Mutating a helical minibinder against a Trichoderma Ecp2 effector domain protein

Target, an Ecp2 effector protein domain-containing protein from Trichoderma: MQLSVLLPFTFAFLASAAKGADPVPDPFALVFSHENYKGSQTLVDNQCTPLDSLYIGSIFIPTIKDHTIKCFFYNDEDCIHDSVVISYAISETSIPTKISDQIMAAECLYF

Starting binder, 87 residues: NKEEKLKLFERLSQRAHRTNQIAMAAYDSGSSSAKEDAEAWKASLLELRKLLEELIEEIPEQRRMFTYYHSEVQVFLQLVEALLANQ

Computed backbone of the complex, before any changes:
Amino acid sequence: MQLSVLLPFTFAFLASAAKGADPVPDPFALVFSHENYKGSQTLVDNQCTPLDSLYIGSIFIPTIKDHTIKCFFYNDEDCIHDSVVISYAISETSIPTKISDQIMAAECLYF
Amino acid sequence: NKEEKLKLFERLSQRAHRTNQIAMAAYDSGSSSAKEDAEAWKASLLELRKLLEELIEEIPEQRRMFTYYHSEVQVFLQLVEALLANQ
Repeated sequence: MQLSVLLPFTFAFLASAAKGADPVPDPFALVFSHENYKGSQTLVDNQCTPLDSLYIGSIFIPTIKDHTIKCFFYNDEDCIHDSVVISYAISETSIPTKISDQIMAAECLYF
Repeated sequence: NKEEKLKLFERLSQRAHRTNQIAMAAYDSGSSSAKEDAEAWKASLLELRKLLEELIEEIPEQRRMFTYYHSEVQVFLQLVEALLANQ
């Protein structure tokens, strides 16, 4: 059960108001604790997001017109460049268990 | 009017949140209601998207905020379609 999951509709309105450019949304994906988009859900965006206490079973990466989102998983909680374990540019329904055990954090970027 | 639409936006956002929680729980547990709950969530998202498109045009001083929410609704519409395809 995901009682603590909140819809993004409630997060800070001020972050959007601070931007002066055209409204291309920040890149994001949804990371799930189980395969096939099941279990607890964590939003990952263009900031380094801690995942160090979570099983990572699947990732849903949205399709945004004219943009490609690529999400990086790190074995370091500060998303240090050399600590990348795996990356995805399209959704993955089954993240290998051997990989999942190493993951400490993630972030998503436009490419 | 604007005030009326902003109150509607609050209500539709709350409904989208509630239907999201119901649909994800039903999907996760393999409930016999999972398809119906996902369709209700999708309907909530579509209604919210339509309102956001109106708000973007009618309240330009809040355009960035509504455009951001619009993009999030689009992401959740993709997710609900993926859940429906898995049923």

The site was a hydrophobic patch on the target's strands (Leu30, Phe32, Leu43, Phe60), bordered by loops carrying Asp26, Phe28, Tyr37, Lys38, Asp45, Pro62 and Thr63. The starting binder laid helix 3 across it, while helix 1 reached the loop around target Lys38, and all three helices touched the target's N-terminal stretch. Nothing here was measured; structures and outcomes alike were computed. Each design was made from the current lead, initially the starting binder, and compared with it. All mutations were in the binder.

1. Gln78His replaced a helix 3 glutamine that lay against target Phe60, Pro62 and Thr63 and hydrogen bonded to the Thr63 backbone. The design ranked about the same and was not kept. Histidine lost that bond but touched target Pro27, Phe60 and Pro62. In the shifted pose, binder Asp28 formed a salt bridge with target Lys38, which may have compensated.

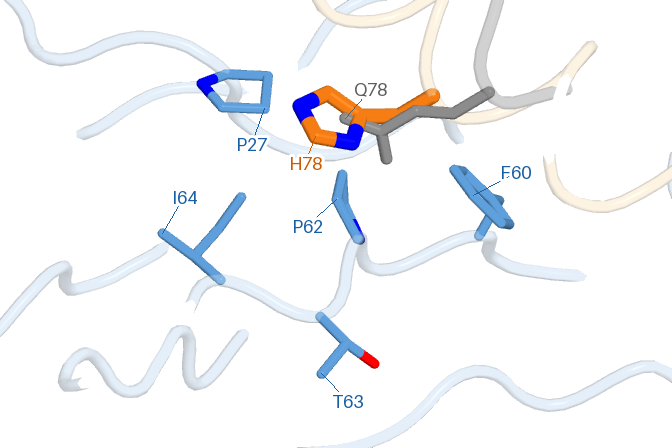
Gln78His near target Pro27, Phe60, Pro62 and Thr63, with the old side chain gray, the new one orange and target residues blue. The close-ups each come from a single predicted structure, whose polar contacts are dashed; the text counts only contacts that most of the models share.

2. His17Asp changed a helix 1 residue resting on target Leu7. The ranking hardly moved, so the current lead stayed. Aspartate sat against target Leu6 and Pro8 instead, suggesting that this contact had no particular need for histidine.

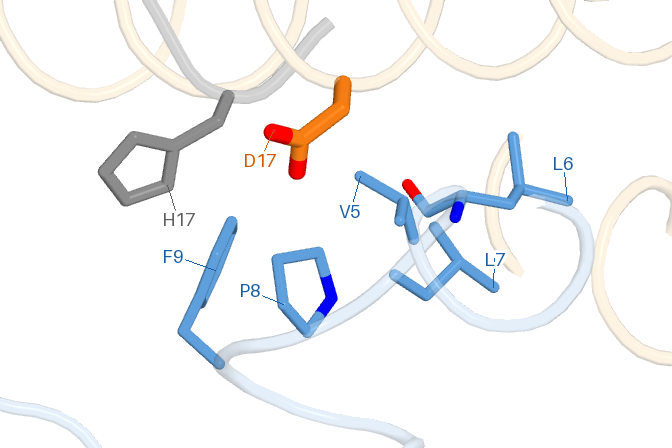
His17Asp beside target Leu6, Leu7 and Pro8.

3. His17Met/Arg64Tyr/Val73Met altered the same histidine and two helix 3 residues: Arg64, hydrogen bonded to the backbone of target Gly20, and Val73, touching target Phe9. It ranked level with the current lead and was set aside. Met17 met target Val5 and Leu6, Tyr64 bonded to the backbone of target Ala18, and Met73 had no consistent partner. Contacts with the target's N-terminal stretch appeared fairly interchangeable.

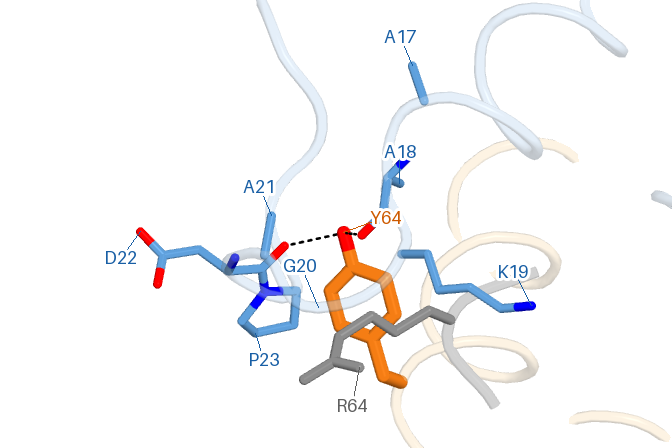
Arg64Tyr alongside target Ala17 through Pro23.

4. Tyr68Arg swapped a helix 3 tyrosine that only grazed target Ser16. This design ranked far better and became the current lead. As the pose adjusted, Arg68 formed salt bridges with target Asp26 and Asp45 and lay against Phe28. Arginine probably suited the spot because its broad, positive guanidinium group could bridge the carboxylates while the side chain rested on the aromatic ring.

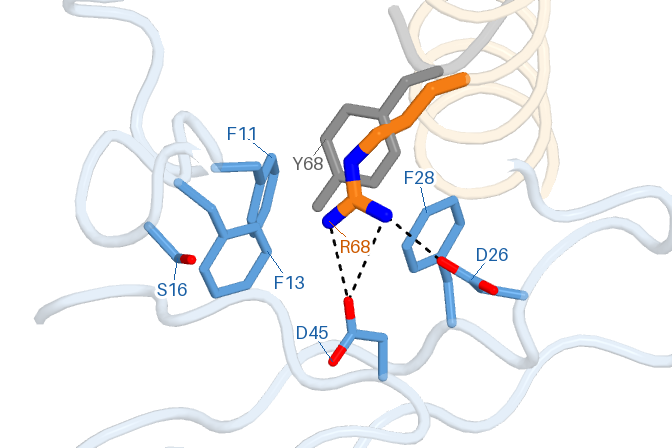
Tyr68Arg with target Ser16, Asp26, Phe28 and Asp45.

5. Glu10Thr/His17Trp/Val75Phe came next. On helix 1, Glu10 brushed target Gln2 and His17 now lacked a regular partner; on helix 3, Val75 sat among target Phe28, Leu30 and Pro62. The combination ranked far worse. Phe75 kept those neighbours and added target Phe60, but binder Arg68 lost target Asp45 and Phe28. The bulky ring may have displaced the helix, though the other mutations could have contributed.

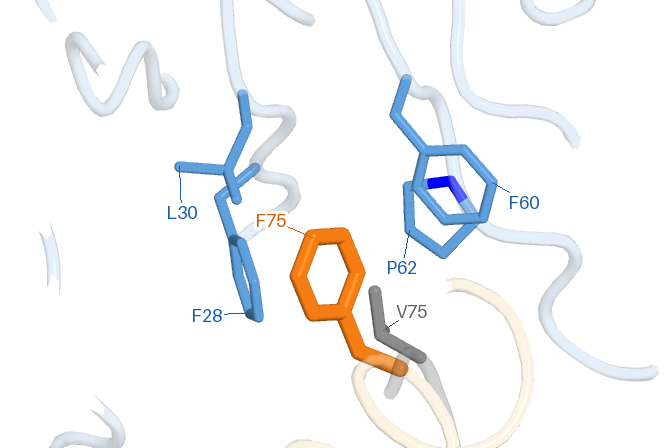
Val75Phe among target Phe28, Leu30, Phe60 and Pro62.

6. Arg64Asp reversed the charge of a helix 3 residue that by now only skimmed target Ala18 and Asp22. It ranked far worse. Asp64 touched target Pro23 in a shifted pose, which does little to explain the drop. One possibility is repulsion from the target's acidic residues, such as Asp22 and Asp26, since neutral tyrosine had been tolerated in design 3.

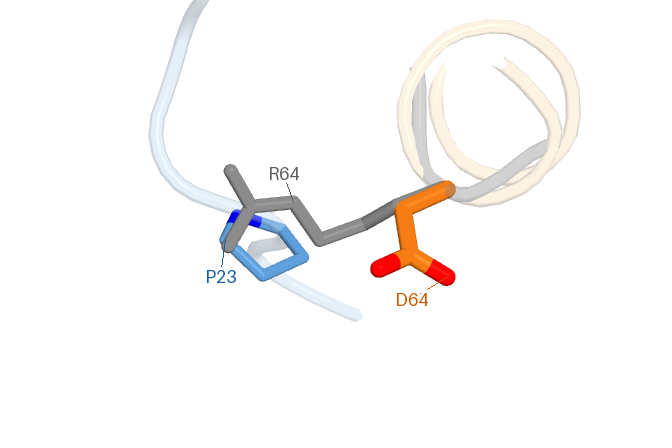
Arg64Asp near target Pro23, with the old binder laid onto the new pose.

7. His17Trp/Tyr69Ala/Leu79Val changed the unengaged histidine and two helix 3 residues: Tyr69, against target Leu7, and Leu79, nestled among target Leu30, Phe32, Tyr37 and Phe60. The result ranked far worse. Neither Trp17 nor Ala69 held a contact, and Val79 reached only target Phe60. Valine was probably too short for this hydrophobic pocket, although its effect was not isolated.

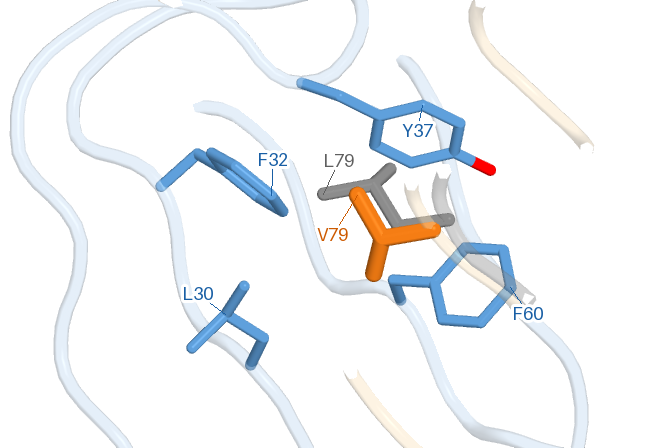
Leu79Val facing target Leu30, Phe32, Tyr37 and Phe60.

8. Gln78Leu replaced the glutamine that still touched target Phe60 and Pro62 and bonded to the Thr63 backbone. Against the current lead, it ranked far worse. Leucine kept the nonpolar contacts but could not hydrogen bond, and binder Leu79 slipped off target Tyr37. Histidine had lost the same bond harmlessly in the starting binder, so polarity at this edge, or the resulting pose, may have mattered more than the bond alone.

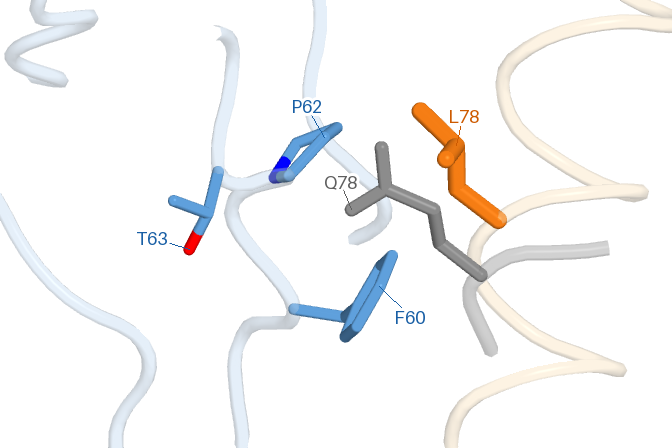
Gln78Leu next to target Phe60, Pro62 and Thr63.

9. Ala16Gly/Arg64His/Arg68Lys involved a helix 1 alanine with no lasting contact, the lightly engaged Arg64, and the arginine bridging target Asp26 and Asp45. Together they ranked far worse. His64 touched target Ala18 and Lys19, while Lys68 retained only the salt bridge to Asp26. Lysine's smaller charged tip may have been unable to span the aspartates, but glycine could also have destabilized helix 1.

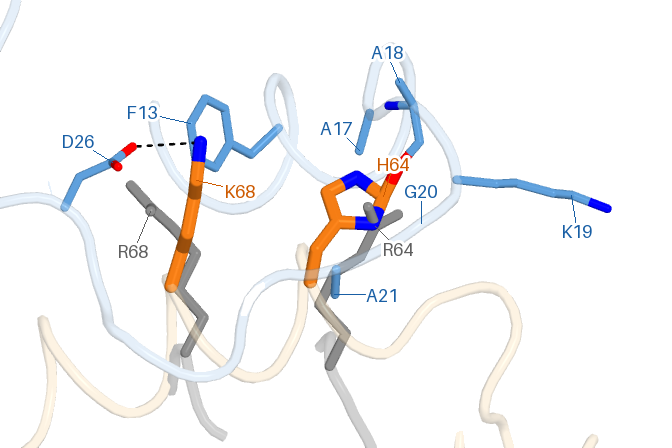
Arg68Lys and Arg64His with target Ala18, Lys19 and Asp26.

10. Leu79Ala shortened the leucine surrounded by target Leu30, Phe32, Tyr37 and Phe60. On its own, this mutation ranked far worse. The binder could not be placed reliably, so there were no new contacts to interpret. Alanine presumably left the pocket unfilled, pointing to Leu79 as an anchor.

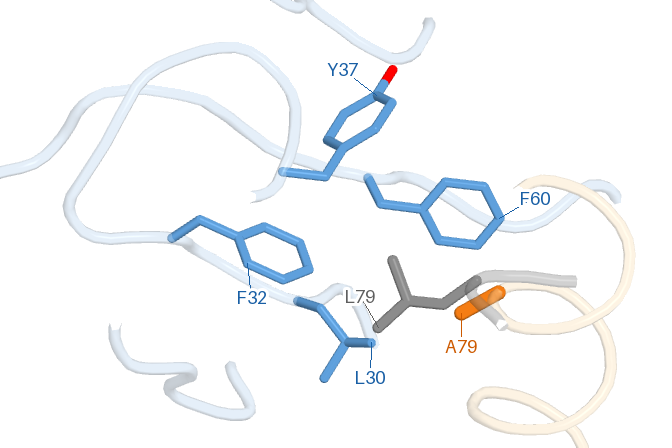
Leu79Ala with target Leu30, Phe32, Tyr37 and Phe60.

11. Phe76Val/Leu79Tyr changed that pocket leucine and the phenylalanine one turn away, which touched target Phe11 and Leu30. The pair ranked far worse. Val76 fell out of contact, whereas Tyr79 kept leucine's neighbours and added a hydrogen bond to the backbone of target Tyr37. Lost packing at 76 or crowding at 79 could have outweighed the new bond.

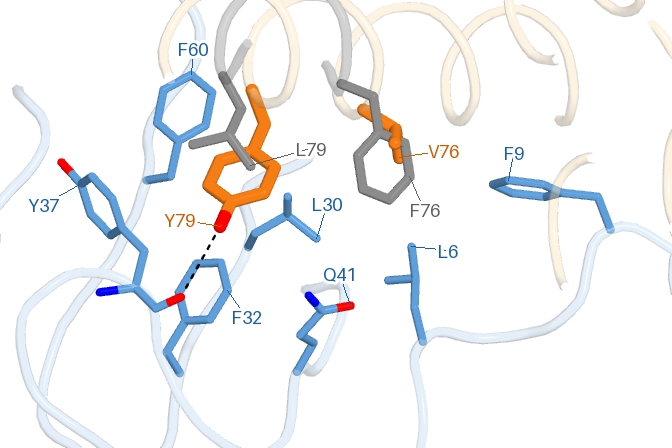
Leu79Tyr and Phe76Val near target Leu30, Phe32, Tyr37 and Phe60.

12. Ser13Asn/Met65His replaced a helix 1 serine in glancing contact with target Leu6 and a helix 3 methionine on target Leu3. The ranking was essentially unchanged, and neither mutation was retained. Asn13 had no stable partner and His65 met target Ala12, again suggesting that the exact N-terminal contacts mattered little.

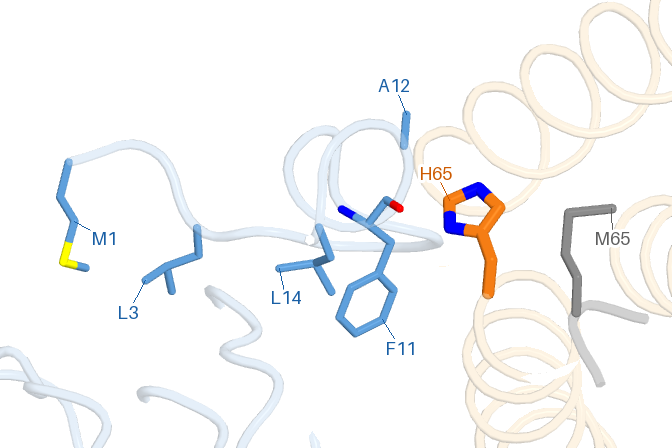
Met65His near target Leu3, Phe11 and Ala12.

13. Gln62Phe/Glu72Met changed a loop glutamine touching target Met1 and a helix 3 glutamate lying on target Phe28 and Leu43. The design ranked better and took over as the current lead. Phe62 met target Leu14, while Met72 kept the glutamate's partners. A flexible, nonpolar side chain plausibly covered that greasy surface without the cost of burying a charge, though neither mutation was tested alone.

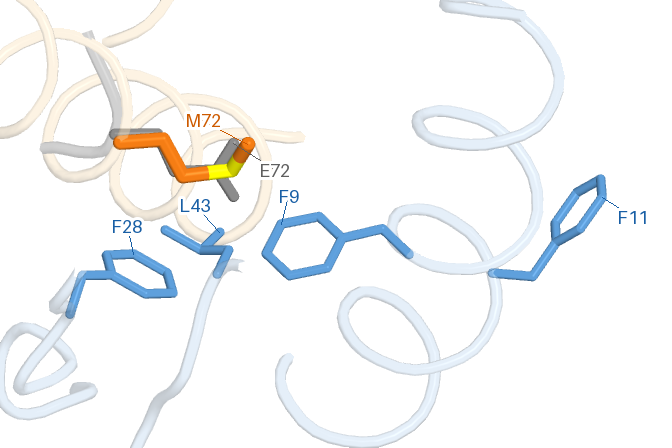
Glu72Met against target Phe28 and Leu43.

14. Phe62Gln/Ala82Tyr/Gln87Met reverted the loop residue on target Leu14, enlarged a helix 3 alanine that just reached target Phe60, and changed the unengaged C-terminal residue. It ranked better, and all three mutations were carried forward. Tyr82 lay against target Tyr37 and Phe60, binder Ser71 gained a hydrogen bond to the backbone of target Asp26, and Gln62 and Met87 had no regular partners. Added aromatic packing was the likeliest cause, though unproven, and Phe62 appeared dispensable.

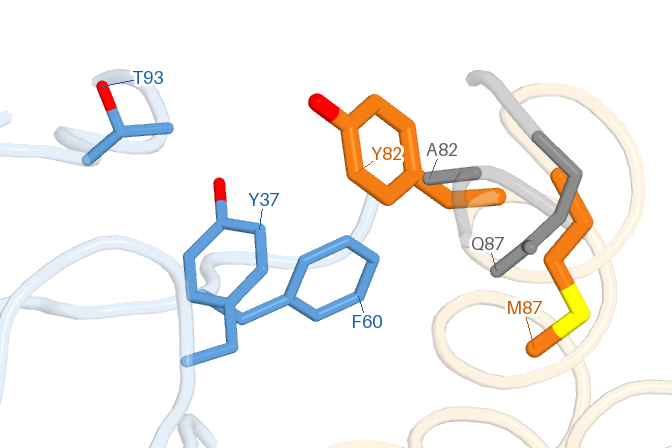
Ala82Tyr and Gln87Met with target Tyr37, Phe60 and Thr93.

15. His17Lys/Leu79Asn altered the free helix 1 histidine and the leucine now touching target Leu30, Tyr37 and Phe60. This one ranked far worse and gave no trustworthy model of the complex. Asparagine is close to leucine in size, but its polar amide probably suited the hydrophobic pocket poorly. A contribution from Lys17 could not be excluded.

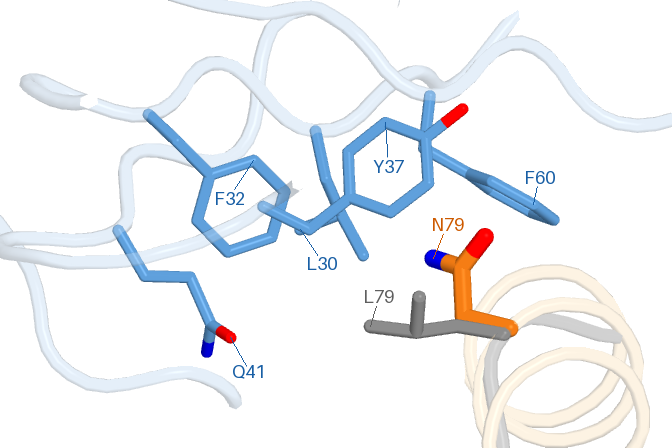
Leu79Asn, with the variant laid onto the earlier design's pose, near target Leu30, Phe32, Tyr37 and Phe60.

16. Asp28Tyr/Leu48Ile/Arg68Tyr changed one residue per helix. Asp28 had touched target Lys38, Leu48 had no persistent contact, and Arg68 had engaged target Asp26, Asp45 and Phe28. The design ranked worse. Tyr28 spread over target His34, Lys38 and Gly39, Ile48 remained unengaged, and Tyr68 kept only target Phe28. Losing the salt bridges probably cost more than any new packing returned.

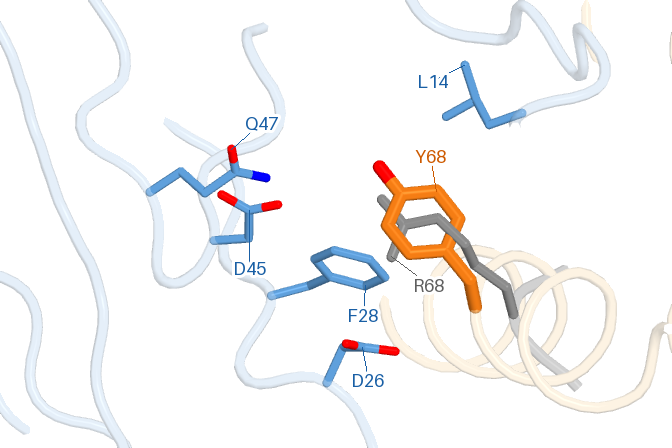
Arg68Tyr with target Asp26, Phe28 and Asp45.

17. Arg64Lys/Met72Tyr replaced an arginine that no longer held a contact and the methionine on target Phe28 and Leu43. It ranked far worse than the current lead. Lys64 touched target Ala21 and Pro23, and Tyr72 kept Phe28 but not Leu43. Binder Arg68 lost target Asp45 and Phe28, and binder Asn20 lost its hydrogen bond to target Gln41. The rigid ring may have pushed the helix out of position.

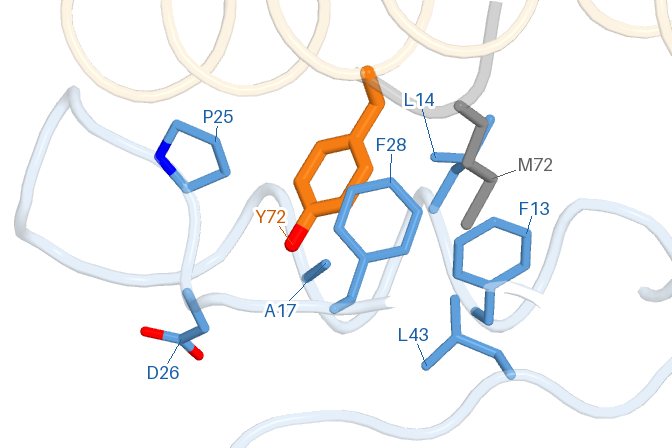
Met72Tyr near target Asp26, Phe28 and Leu43.

18. Ala16Met/Met72Phe/Leu79Thr changed the unengaged helix 1 alanine, the same methionine, and the leucine on target Leu30, Tyr37 and Phe60. The trio ranked far worse. Met16 found no partner, Phe72 preserved methionine's contacts, and Thr79 reached only target Leu30, while binder Val75 lost target Phe60. The small, polar threonine was the main suspect, given the other variants at 79, but the ring at 72 may have shared the blame.

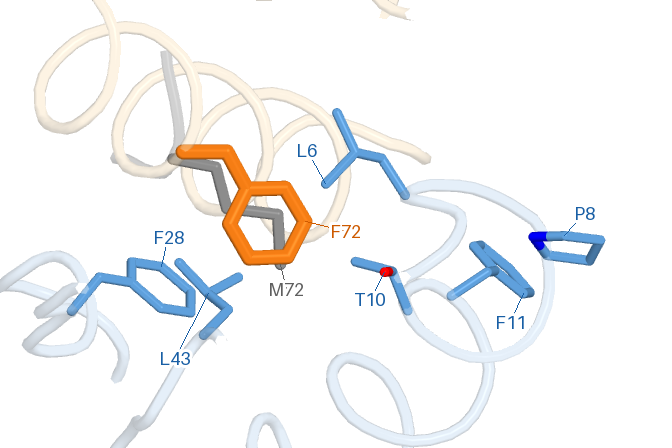
Met72Phe beside target Phe28 and Leu43.

19. Ala16Leu enlarged that helix 1 alanine, which had no regular target partner. It ranked about the same and was not adopted. Leu16 also stayed out of contact, and the shifted pose traded some interactions elsewhere. The position seemed peripheral to the interface.

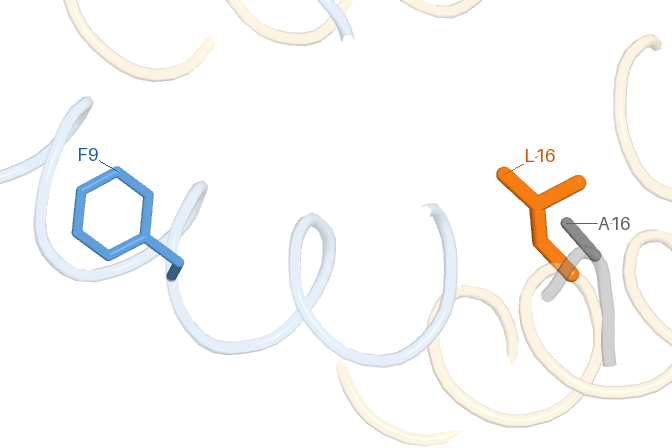
Ala16Leu with target Phe9.

Design 14 was the best overall. It carried Tyr68Arg/Glu72Met/Ala82Tyr/Gln87Met, ranked far better than the starting binder, and had a confidently predicted interface.

Final sequence: NKEEKLKLFERLSQRAHRTNQIAMAAYDSGSSSAKEDAEAWKASLLELRKLLEELIEEIPEQRRMFTRYHSMVQVFLQLVEYLLANM

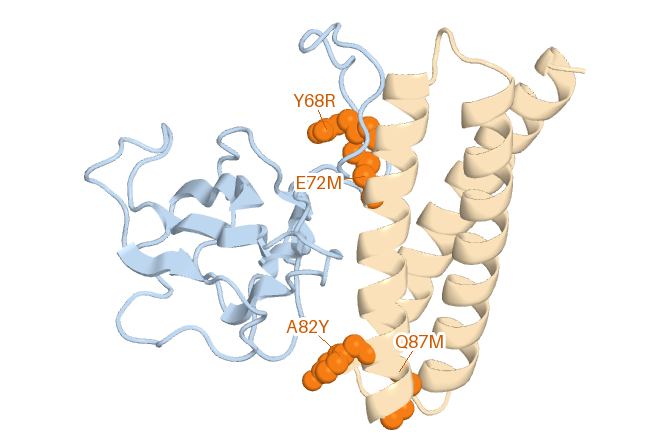
The whole final complex, with the target pale blue, the binder pale orange and side chains that differ from the start as orange spheres.

For this target, the predictions favored a hydrophobic face on helix 3 with polar contacts at its edges. Binder position 68 did best as arginine, bridging target Asp26 and Asp45 beside Phe28, and position 79 as leucine, filling the space among target Leu30, Tyr37 and Phe60. Glutamine suited position 78, next to the backbone of target Thr63. Evidence from combined mutations also supported flexible methionine at 72, compact valine at 75, phenylalanine at 76 and tyrosine at 82. Binder Asn20, Tyr27 and Ser71 supplied modelled hydrogen bonds but were never mutated.

The predictions disfavored small or polar residues at 79, leucine at 78, aspartate at 64, and designs that replaced Arg68, even with lysine. Designs with aromatic rings at 72 or 75 also ranked far worse, although always alongside other mutations. Contacts with the target's N-terminal stretch changed from pose to pose and looked like a poor place to seek predicted affinity.